Engineer: The target is a tRNA synthetase RNA-binding protein from Thermosipho: MRLDKFLKETRIIKRRTIAQQLAKNGKIIRNNIALKPASEIRSGDELELFLRSRFLKIRVLSEKEYEVIEEKKIWGG

The starting nanobody, numbered sequentially along its chain, is: QLQLVESGGGLVQAGGSMRLSCAASRNIAYDLYGWHRQAPGKQRELVAKIFGESIDYADSVKGRFTISRDNTKNTVYLQMNSLKVEDTAVYYCAAFDRPRVREYWGQGTQVTVSS

Computed backbone of the complex, before any changes:
């Protein structure tokens, strides 16, 4: 599944266009590599997301499911 | 662990310029870095942050301050132009280390802007 679609379908990001912009800006990382909007997401992937002033680390379970590994407000944000 | 060391602070006259440096103990290409400041009697505030191609500034410094980085020197910079007396503060470099999910802070460097 495409990264941008996954983020929208799981509701991590409300709008698909916002998910695309975050990926284009290098805000979404797998294995120290910034992903693209069209990047393939698979079960077992661990993703790191910088969402405004929040860090979110997740494990992909399926096309519509994920678990949160870490979540932290950055610099008091 | 990640260590951050600020330098470049000091005394400068209003209207002047100064560049702060933050040397990191390891590669900084994919980490979130920022400059914060704390004036006497005030809370610490974010001044600028950089992550990937994304740069954000506090409204009070937009157009006067520029954050940048040099990945070959593992260094983040804050170029401060058109300095004002209200820019007087201790300036701190901060980082968010993704693998460890931790914040790191430098010891701070004093910037004093005299009229």
């Amino acid at each position: 599944m495409r990264l941008d679609k996954f983020l929208k379908e799981t509701r991590i990001i409300k709008r698909r266009t916002i998910a695309q912009q975050l990926a284009k800006n290098g805000k979404i990382i797998r294995n120290n590599i910034a992903l693209k909007p069209a990047s393939e997401i698979r079960s077992g992937d661990e993703l790191e997301l910088f969402l405004r002033s929040r860090f979110l680390k997740i494990r992909v379970l399926s096309e519509k499911e994920y678990e949160v590994i870490e979540e932290k407000k950055i610099w008091g944000g | 662990q990640l260590q951050l060391v600020e330098s470049g602070g000091g005394l400068v006259q209003a209207g002047g310029s100064m560049r702060l440096s933050c040397a990191a103990s390891r590669n900084i290409a994919y980490d979130l870095y920022g400059w914060h400041r704390q004036a006497p009697g005030k809370q610490r505030e974010l001044v600028a942050k950089i992550f990937g191609e994304s740069i954000d500034y506090a409204d009070s410094v937009k157009g006067r301050f520029t954050i940048s980085r040099d990945n070959t020197k593992n260094t983040v910079y804050l170029q401060m132009n058109s300095l004002k007396v209200e820019d007087t503060a201790v300036y701190y470099c901060a980082a968010f280390d993704r693998p460890r999910v931790r914040e790191y802070w430098g010891q701070g460097t004093q910037v004093t802007v005299s009229s």

Analyst: Every structure and binding outcome discussed here is computed rather than measured.

Engineer: The first mutant is Y33I/F96Y/R98W. In CDR1, Tyr33 grazes target Trp75. In CDR3, Phe96 rests against target Phe50, Phe55, Lys72 and Ile74, while Arg98 salt-bridges Glu48, hydrogen-bonds to Asn32 and touches Phe50. Is binding impaired?

Analyst: Yes, it is predicted to be, so the start remains the running best. The mutant has no reliable modelled pose, and no single mutation can be blamed.

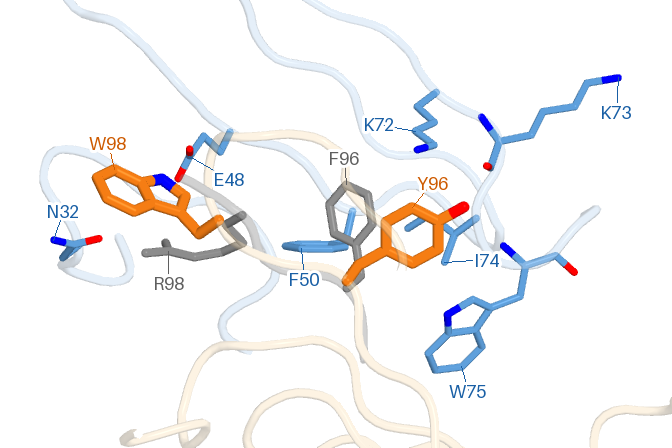
R98W and F96Y laid onto the earlier pose near target Glu48 and Phe50, with old side chains gray, new ones orange and target residues blue. Here and below, any dashes link polar atoms that lie close in one sampled model; the text follows the consensus of the predictions, so the two can differ.

Engineer: E103D shortens CDR3's Glu103, which lies against target Trp75 and hydrogen-bonds to its backbone. Which way does binding move?

Analyst: Sharply upward in the predictions, making this the running best. Asp103 keeps both contacts and adds a salt bridge to target Lys72, while binder Ala95 gains a backbone hydrogen bond to Trp75. The shorter side chain probably lets the loop seat more snugly.

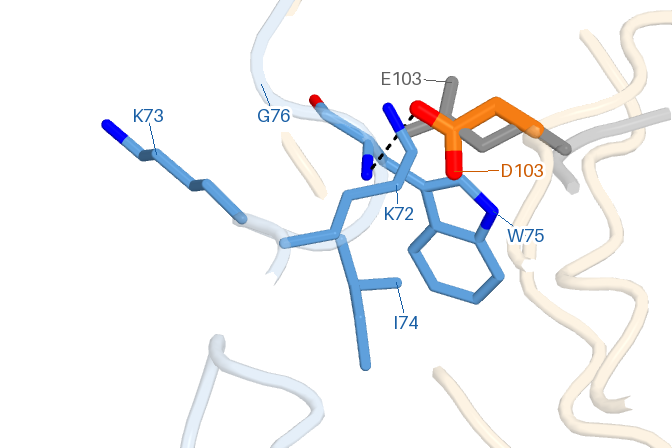
E103D beside target Lys72 and Trp75.

Engineer: In Y30L/F51N/S54E, CDR1's Tyr30 starts out brushing target Asn32. In CDR2, Phe51 touches target Ile29 and Phe50, and Ser54 hydrogen-bonds to Lys27. Is this an improvement?

Analyst: No, predicted binding is roughly equal, so it isn't kept. Leu30 meets target Ile29 and Asn32, Asn51 meets Lys27 and Phe50, and Glu54 touches Asn25 and salt-bridges Lys27. Gains and losses may cancel.

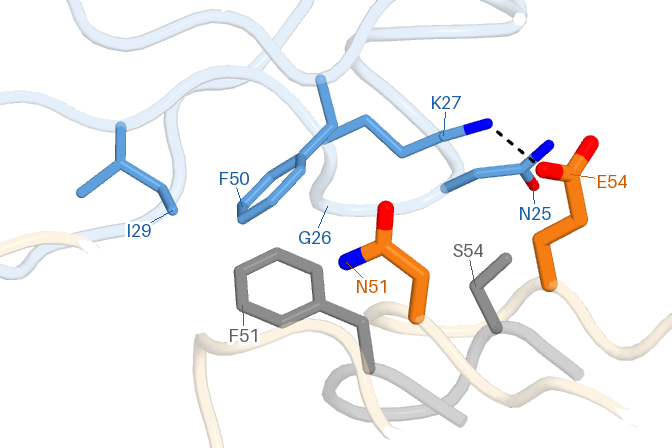
F51N and S54E near target Asn25, Lys27, Ile29 and Phe50.

Engineer: Consider K49D/A94R/A95V. CDR2's Lys49 hydrogen-bonds to target Arg52's backbone. It and CDR3's Ala94 touch target Trp75, to which Ala95's backbone bonds. Is the mutant worth keeping?

Analyst: No, predicted binding declines steeply. No dependable pose emerges, though a reversed charge and extra bulk around Trp75 could plausibly disrupt its pocket.

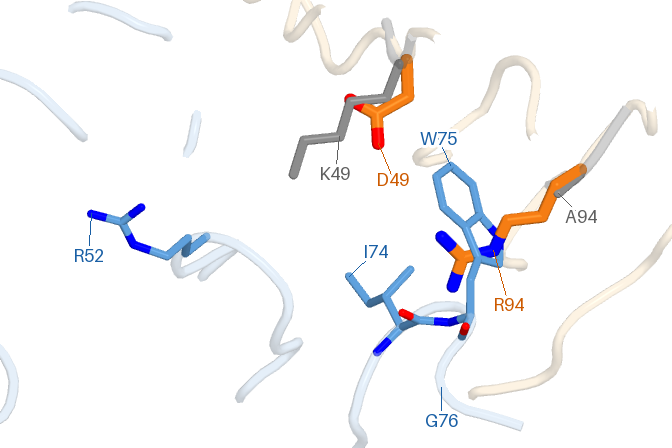
K49D and A94R laid onto the earlier pose near target Arg52 and Trp75.

Engineer: Y33V/F51L/E53G replaces Tyr33, which skims target Trp75; Phe51, against target Ile29 and Phe50; and CDR2's Glu53, which has no steady partner. Is it a stronger binder?

Analyst: Yes, it is predicted to be far stronger, and all three mutations carry forward. Their own contacts hardly change, but binder Tyr30 settles against target Asn32, Ser54 bonds to Asn25's backbone, and Phe96 reaches Trp75. Smaller side chains may help their neighbours fit, although none can be credited individually.

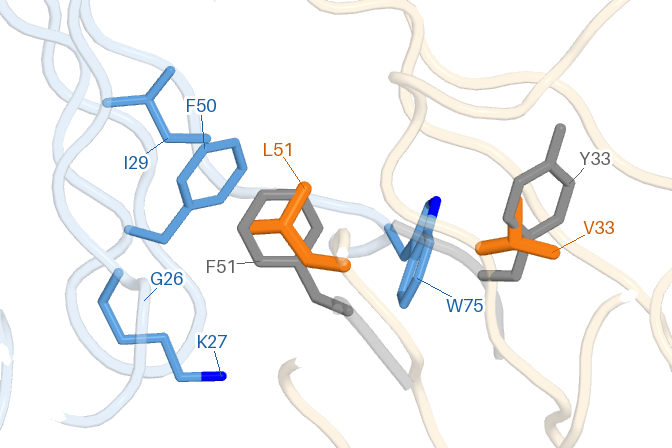
F51L and Y33V with target Ile29, Phe50 and Trp75.

Engineer: G52L adds a side chain in CDR2, where Gly52 makes no lasting contact. I need something at least as good as the running best. Does it clear that bar?

Analyst: Yes, it surpasses it in the predictions and takes its place. Leu52 nestles against target Ile29 and Asn32, probably covering surface that glycine leaves exposed.

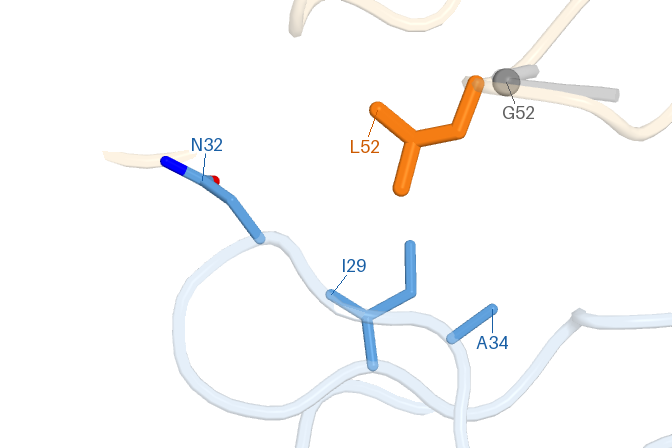
G52L beside target Ile29, Asn32 and Ala34.

Engineer: D56K reverses the charge of CDR2's Asp56, which salt-bridges target Lys27. Does that impair binding?

Analyst: Yes, modelled binding is impaired, so Asp56 stays. Lys56 finds no steady partner, and binder Ser54 also loses its hydrogen bond to Lys27. That target lysine seems to favor a negative charge nearby.

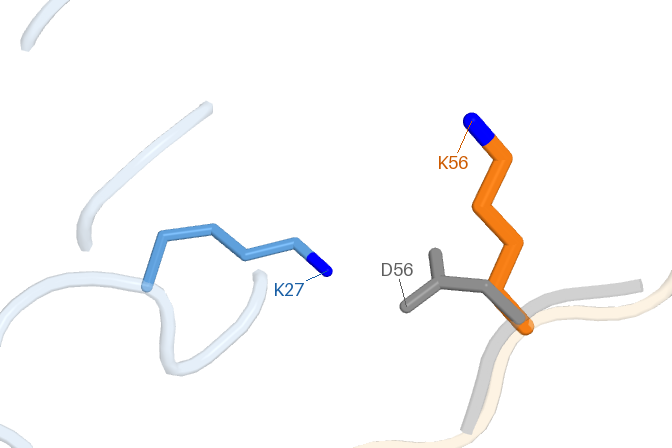
D56K with target Lys27.

Engineer: Take L32I/S54M/D103E. CDR1's Leu32 touches target Phe50, Ile74 and Trp75; Ser54 bonds to target Asn25 and Lys27; Asp103 holds target Lys72 and Trp75. Which direction does binding take?

Analyst: Steeply downward, by prediction. Met54 trades hydrogen bonds for packing, Ile32 loses Ile74, and Glu103 loses the salt bridge. Binder Ala95's backbone bond disappears too. Restoring glutamate probably contributes, given the earlier E103D result.

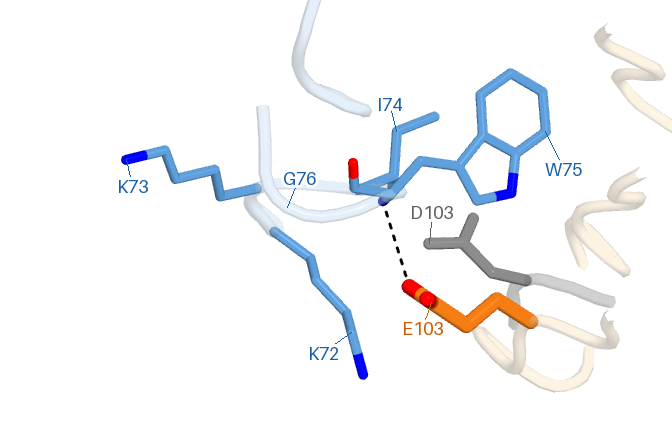
D103E near target Lys72 and Trp75.

Engineer: D103P puts proline in place of the aspartate that pairs with target Lys72 and bonds to Trp75's backbone. Does it improve on the running best?

Analyst: No, it is a large predicted step backward. The pose shifts, Pro103 only grazes Trp75, and binder Ala95 loses its bond. Proline lacks both a charge and a backbone NH, and its ring may distort the loop.

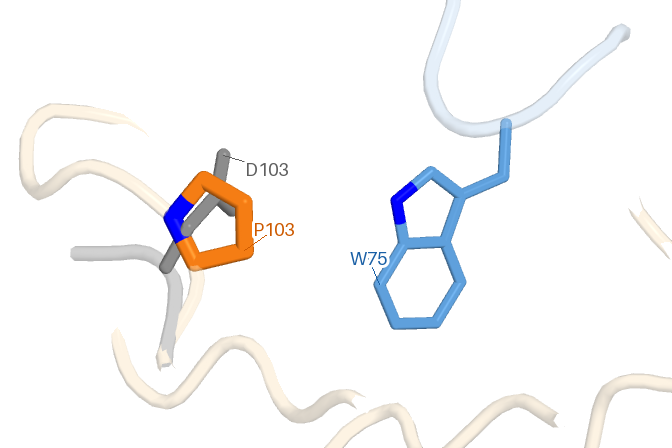
D103P near target Trp75, with the old binder laid onto the new pose.

Engineer: R98H replaces the arginine that salt-bridges target Glu48, bonds to Asn32 and lies along Ile29 and Phe50. Is it worth adopting?

Analyst: Not especially; computed binding barely changes, and Arg98 stays. His98 hydrogen-bonds to Glu48 and leans on target Phe50 and Phe55, which apparently compensates.

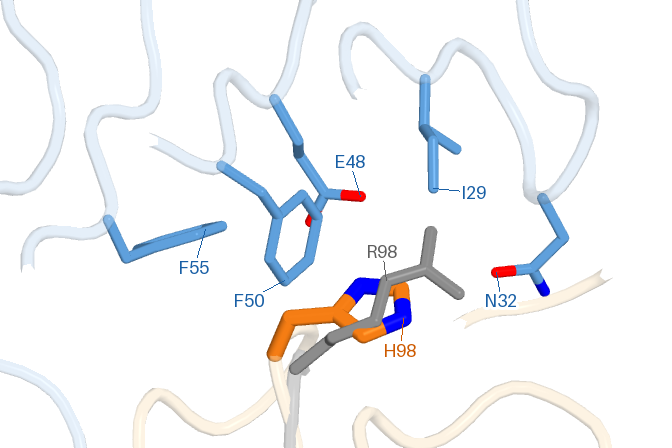
R98H among target Asn32, Glu48, Phe50 and Phe55.

Engineer: L32W enlarges the leucine sitting against target Phe50, Ile74 and Trp75. Does this mutant bind more strongly?

Analyst: No, it is predicted to be much weaker. Trp32 touches the same residues, but binder Ala95's bond to Trp75 is lost. The large ring probably crowds the pocket.

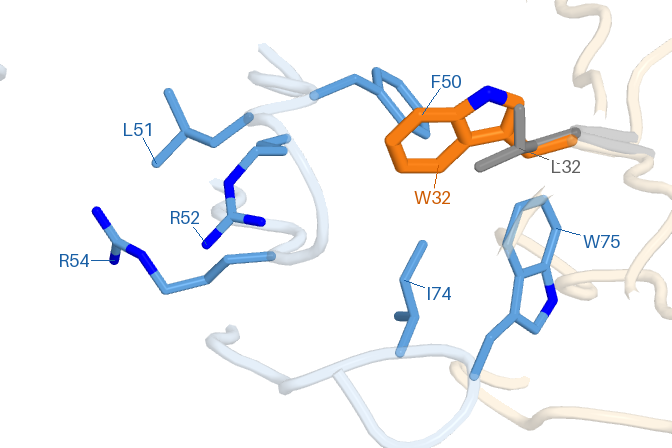
L32W beside target Phe50, Ile74 and Trp75.

Engineer: Y30L now comes alone, with Tyr30 resting on target Asn32. Is it at least as good as the running best?

Analyst: Yes, it matches it in the predictions, without replacing it. Leu30 also touches Asn32, suggesting that the aromatic ring is dispensable.

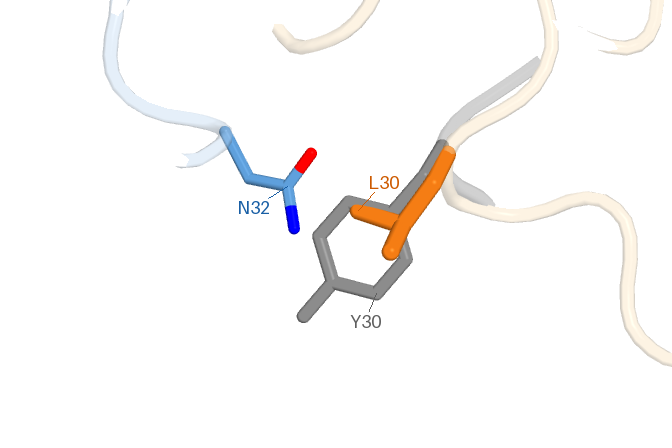
Y30L next to target Asn32.

Engineer: R98Y returns to the arginine contacting target Ile29, Asn32, Glu48 and Phe50. Does binding suffer?

Analyst: Yes, it is expected to. Tyr98 bonds to Asn32 and touches target Glu48, Phe50 and Phe55. Unlike arginine or histidine, it makes no salt bridge or hydrogen bond with Glu48, which may explain the difference.

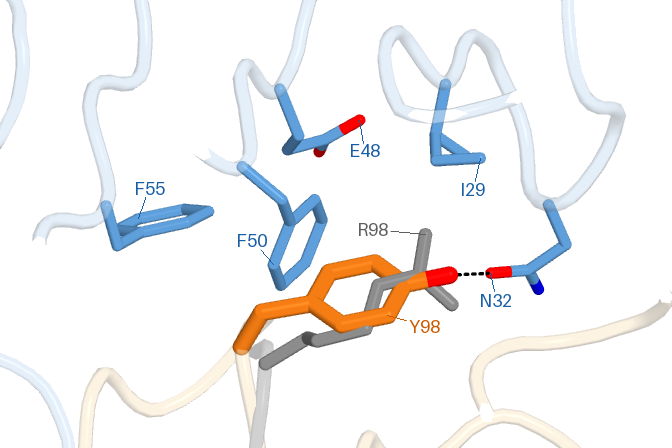
R98Y with target Asn32, Glu48, Phe50 and Phe55.

Engineer: V33L/L52S/R102G alters Val33, lightly touching target Trp75; Leu52, against target Ile29 and Asn32; and CDR3's Arg102, brushing target Lys72. Where does binding go?

Analyst: Far downward, as modelled. Leu33 and Gly102 remain marginal contacts, Ser52 has no steady partner, and binder Phe96 loses target Phe50 and Trp75. Losing Leu52's packing probably matters, though the other mutations may contribute.

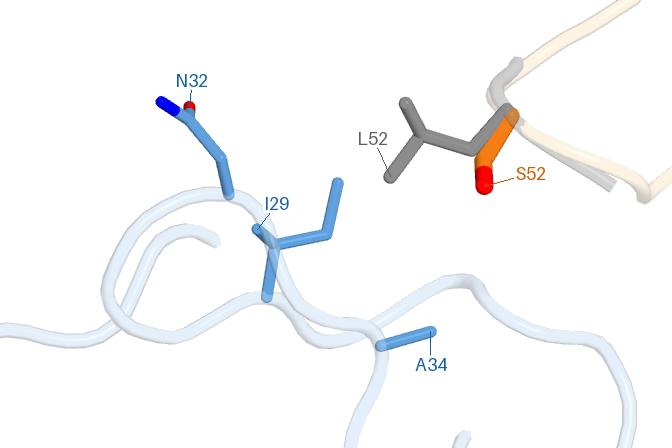
L52S near target Ile29 and Asn32.

Engineer: Next is Y30T/L51Y/V101Y. Binder Tyr30 meets target Asn32, binder Leu51 meets Ile29 and Phe50, and CDR3's Val101 meets Phe55, Glu70 and Lys72. Is it an improvement?

Analyst: No, predicted binding takes a big step back. Thr30 scarcely reaches Asn32, but both new tyrosines retain their positions' partners, and Tyr101 adds a hydrogen bond to target Lys57. The contacts don't explain so large a drop.

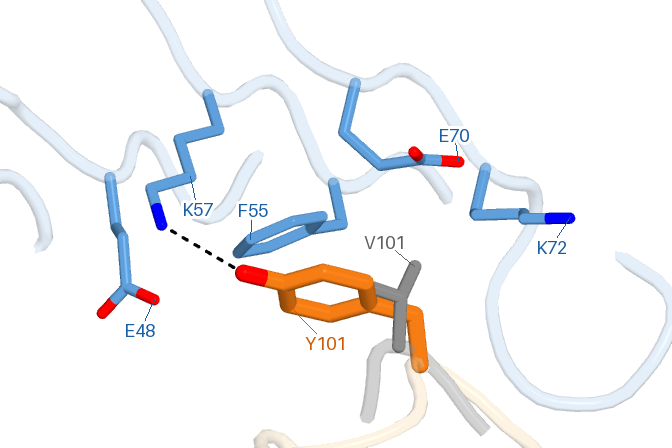
V101Y among target Phe55, Lys57, Glu70 and Lys72.

Engineer: K49R/A94P/R98S changes Lys49 and Ala94, both against target Trp75, with Lys49 also bonding to Arg52's backbone. It also replaces Arg98, the partner of target Glu48. Would it be worth keeping?

Analyst: No, computed binding declines. Arg49 bonds to the backbones of target Leu51 and Arg52 but sits near positively charged Lys27. Pro94 still touches Trp75 and Ser98 bonds to Glu48, yet binder Ala95's bond is gone. Repulsion and poorer seating may both play a part.

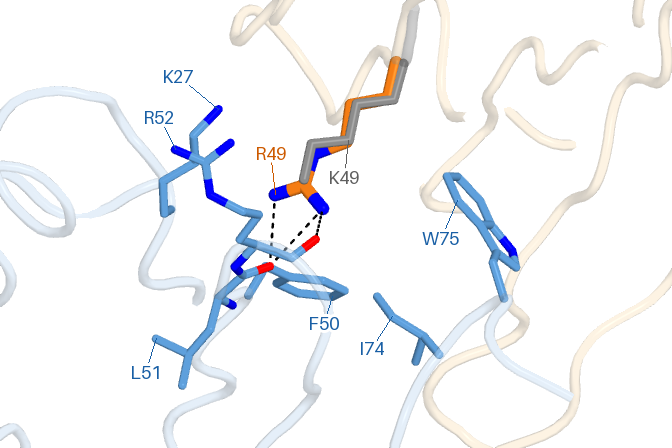
K49R near target Lys27, Leu51, Arg52 and Trp75.

Engineer: D103F puts an aromatic ring where Asp103 holds target Lys72 and Trp75. Is that a stronger binder?

Analyst: No, it is predicted to be weaker. Phe103 lies against target Lys72, Ile74 and Trp75, but the salt bridge and the hydrogen bonds from binder positions 95 and 103 vanish. Packing apparently cannot replace them.

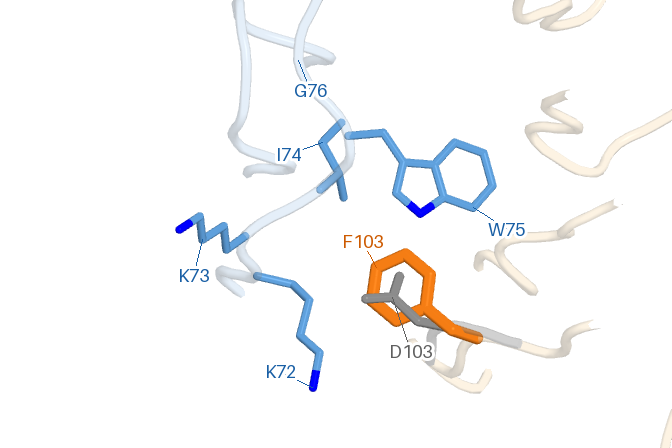
D103F beside target Lys72, Ile74 and Trp75.

Engineer: Which design is best overall?

Analyst: Y33V/F51L/G52L/E53G/E103D, which has a confidently modelled interface and is predicted to bind far better than the start: QLQLVESGGGLVQAGGSMRLSCAASRNIAYDLVGWHRQAPGKQRELVAKILLGSIDYADSVKGRFTISRDNTKNTVYLQMNSLKVEDTAVYYCAAFDRPRVRDYWGQGTQVTVSS

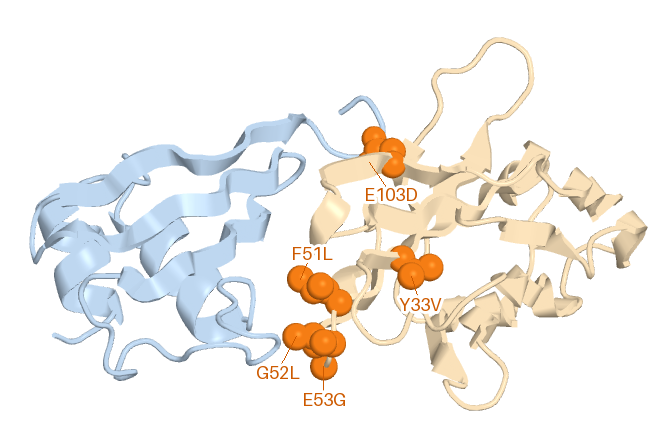
The final complex, with the target pale blue, the binder pale orange and side chains that differ from the start as orange spheres.

Engineer: What does this target want from a binder?

Analyst: The predictions favor a snug pocket for target Trp75, lined by binder Leu32, Lys49, Ala94 and Phe96 and framework residues His36, Leu46 and Trp105. At binder position 103 they favor aspartate, which pairs with target Lys72 and appears to support Ala95's backbone bond.

Nonpolar binder side chains extend the interface: Leu51 and Leu52 cover target Ile29, and Phe96 and Val101 cover Phe55. The target's charges favor suitable partners, with binder Asp56 and Ser54 facing Lys27, and arginine or histidine at 98 facing Glu48. Binder position 30 accepts tyrosine or leucine.

The predictions argue against tryptophan at 32, lysine at 56, tyrosine at 98, and glutamate, proline or phenylalanine at 103. Extra contacts alone don't ensure better predicted binding, especially when the hydrogen bonds to target Trp75 are lost.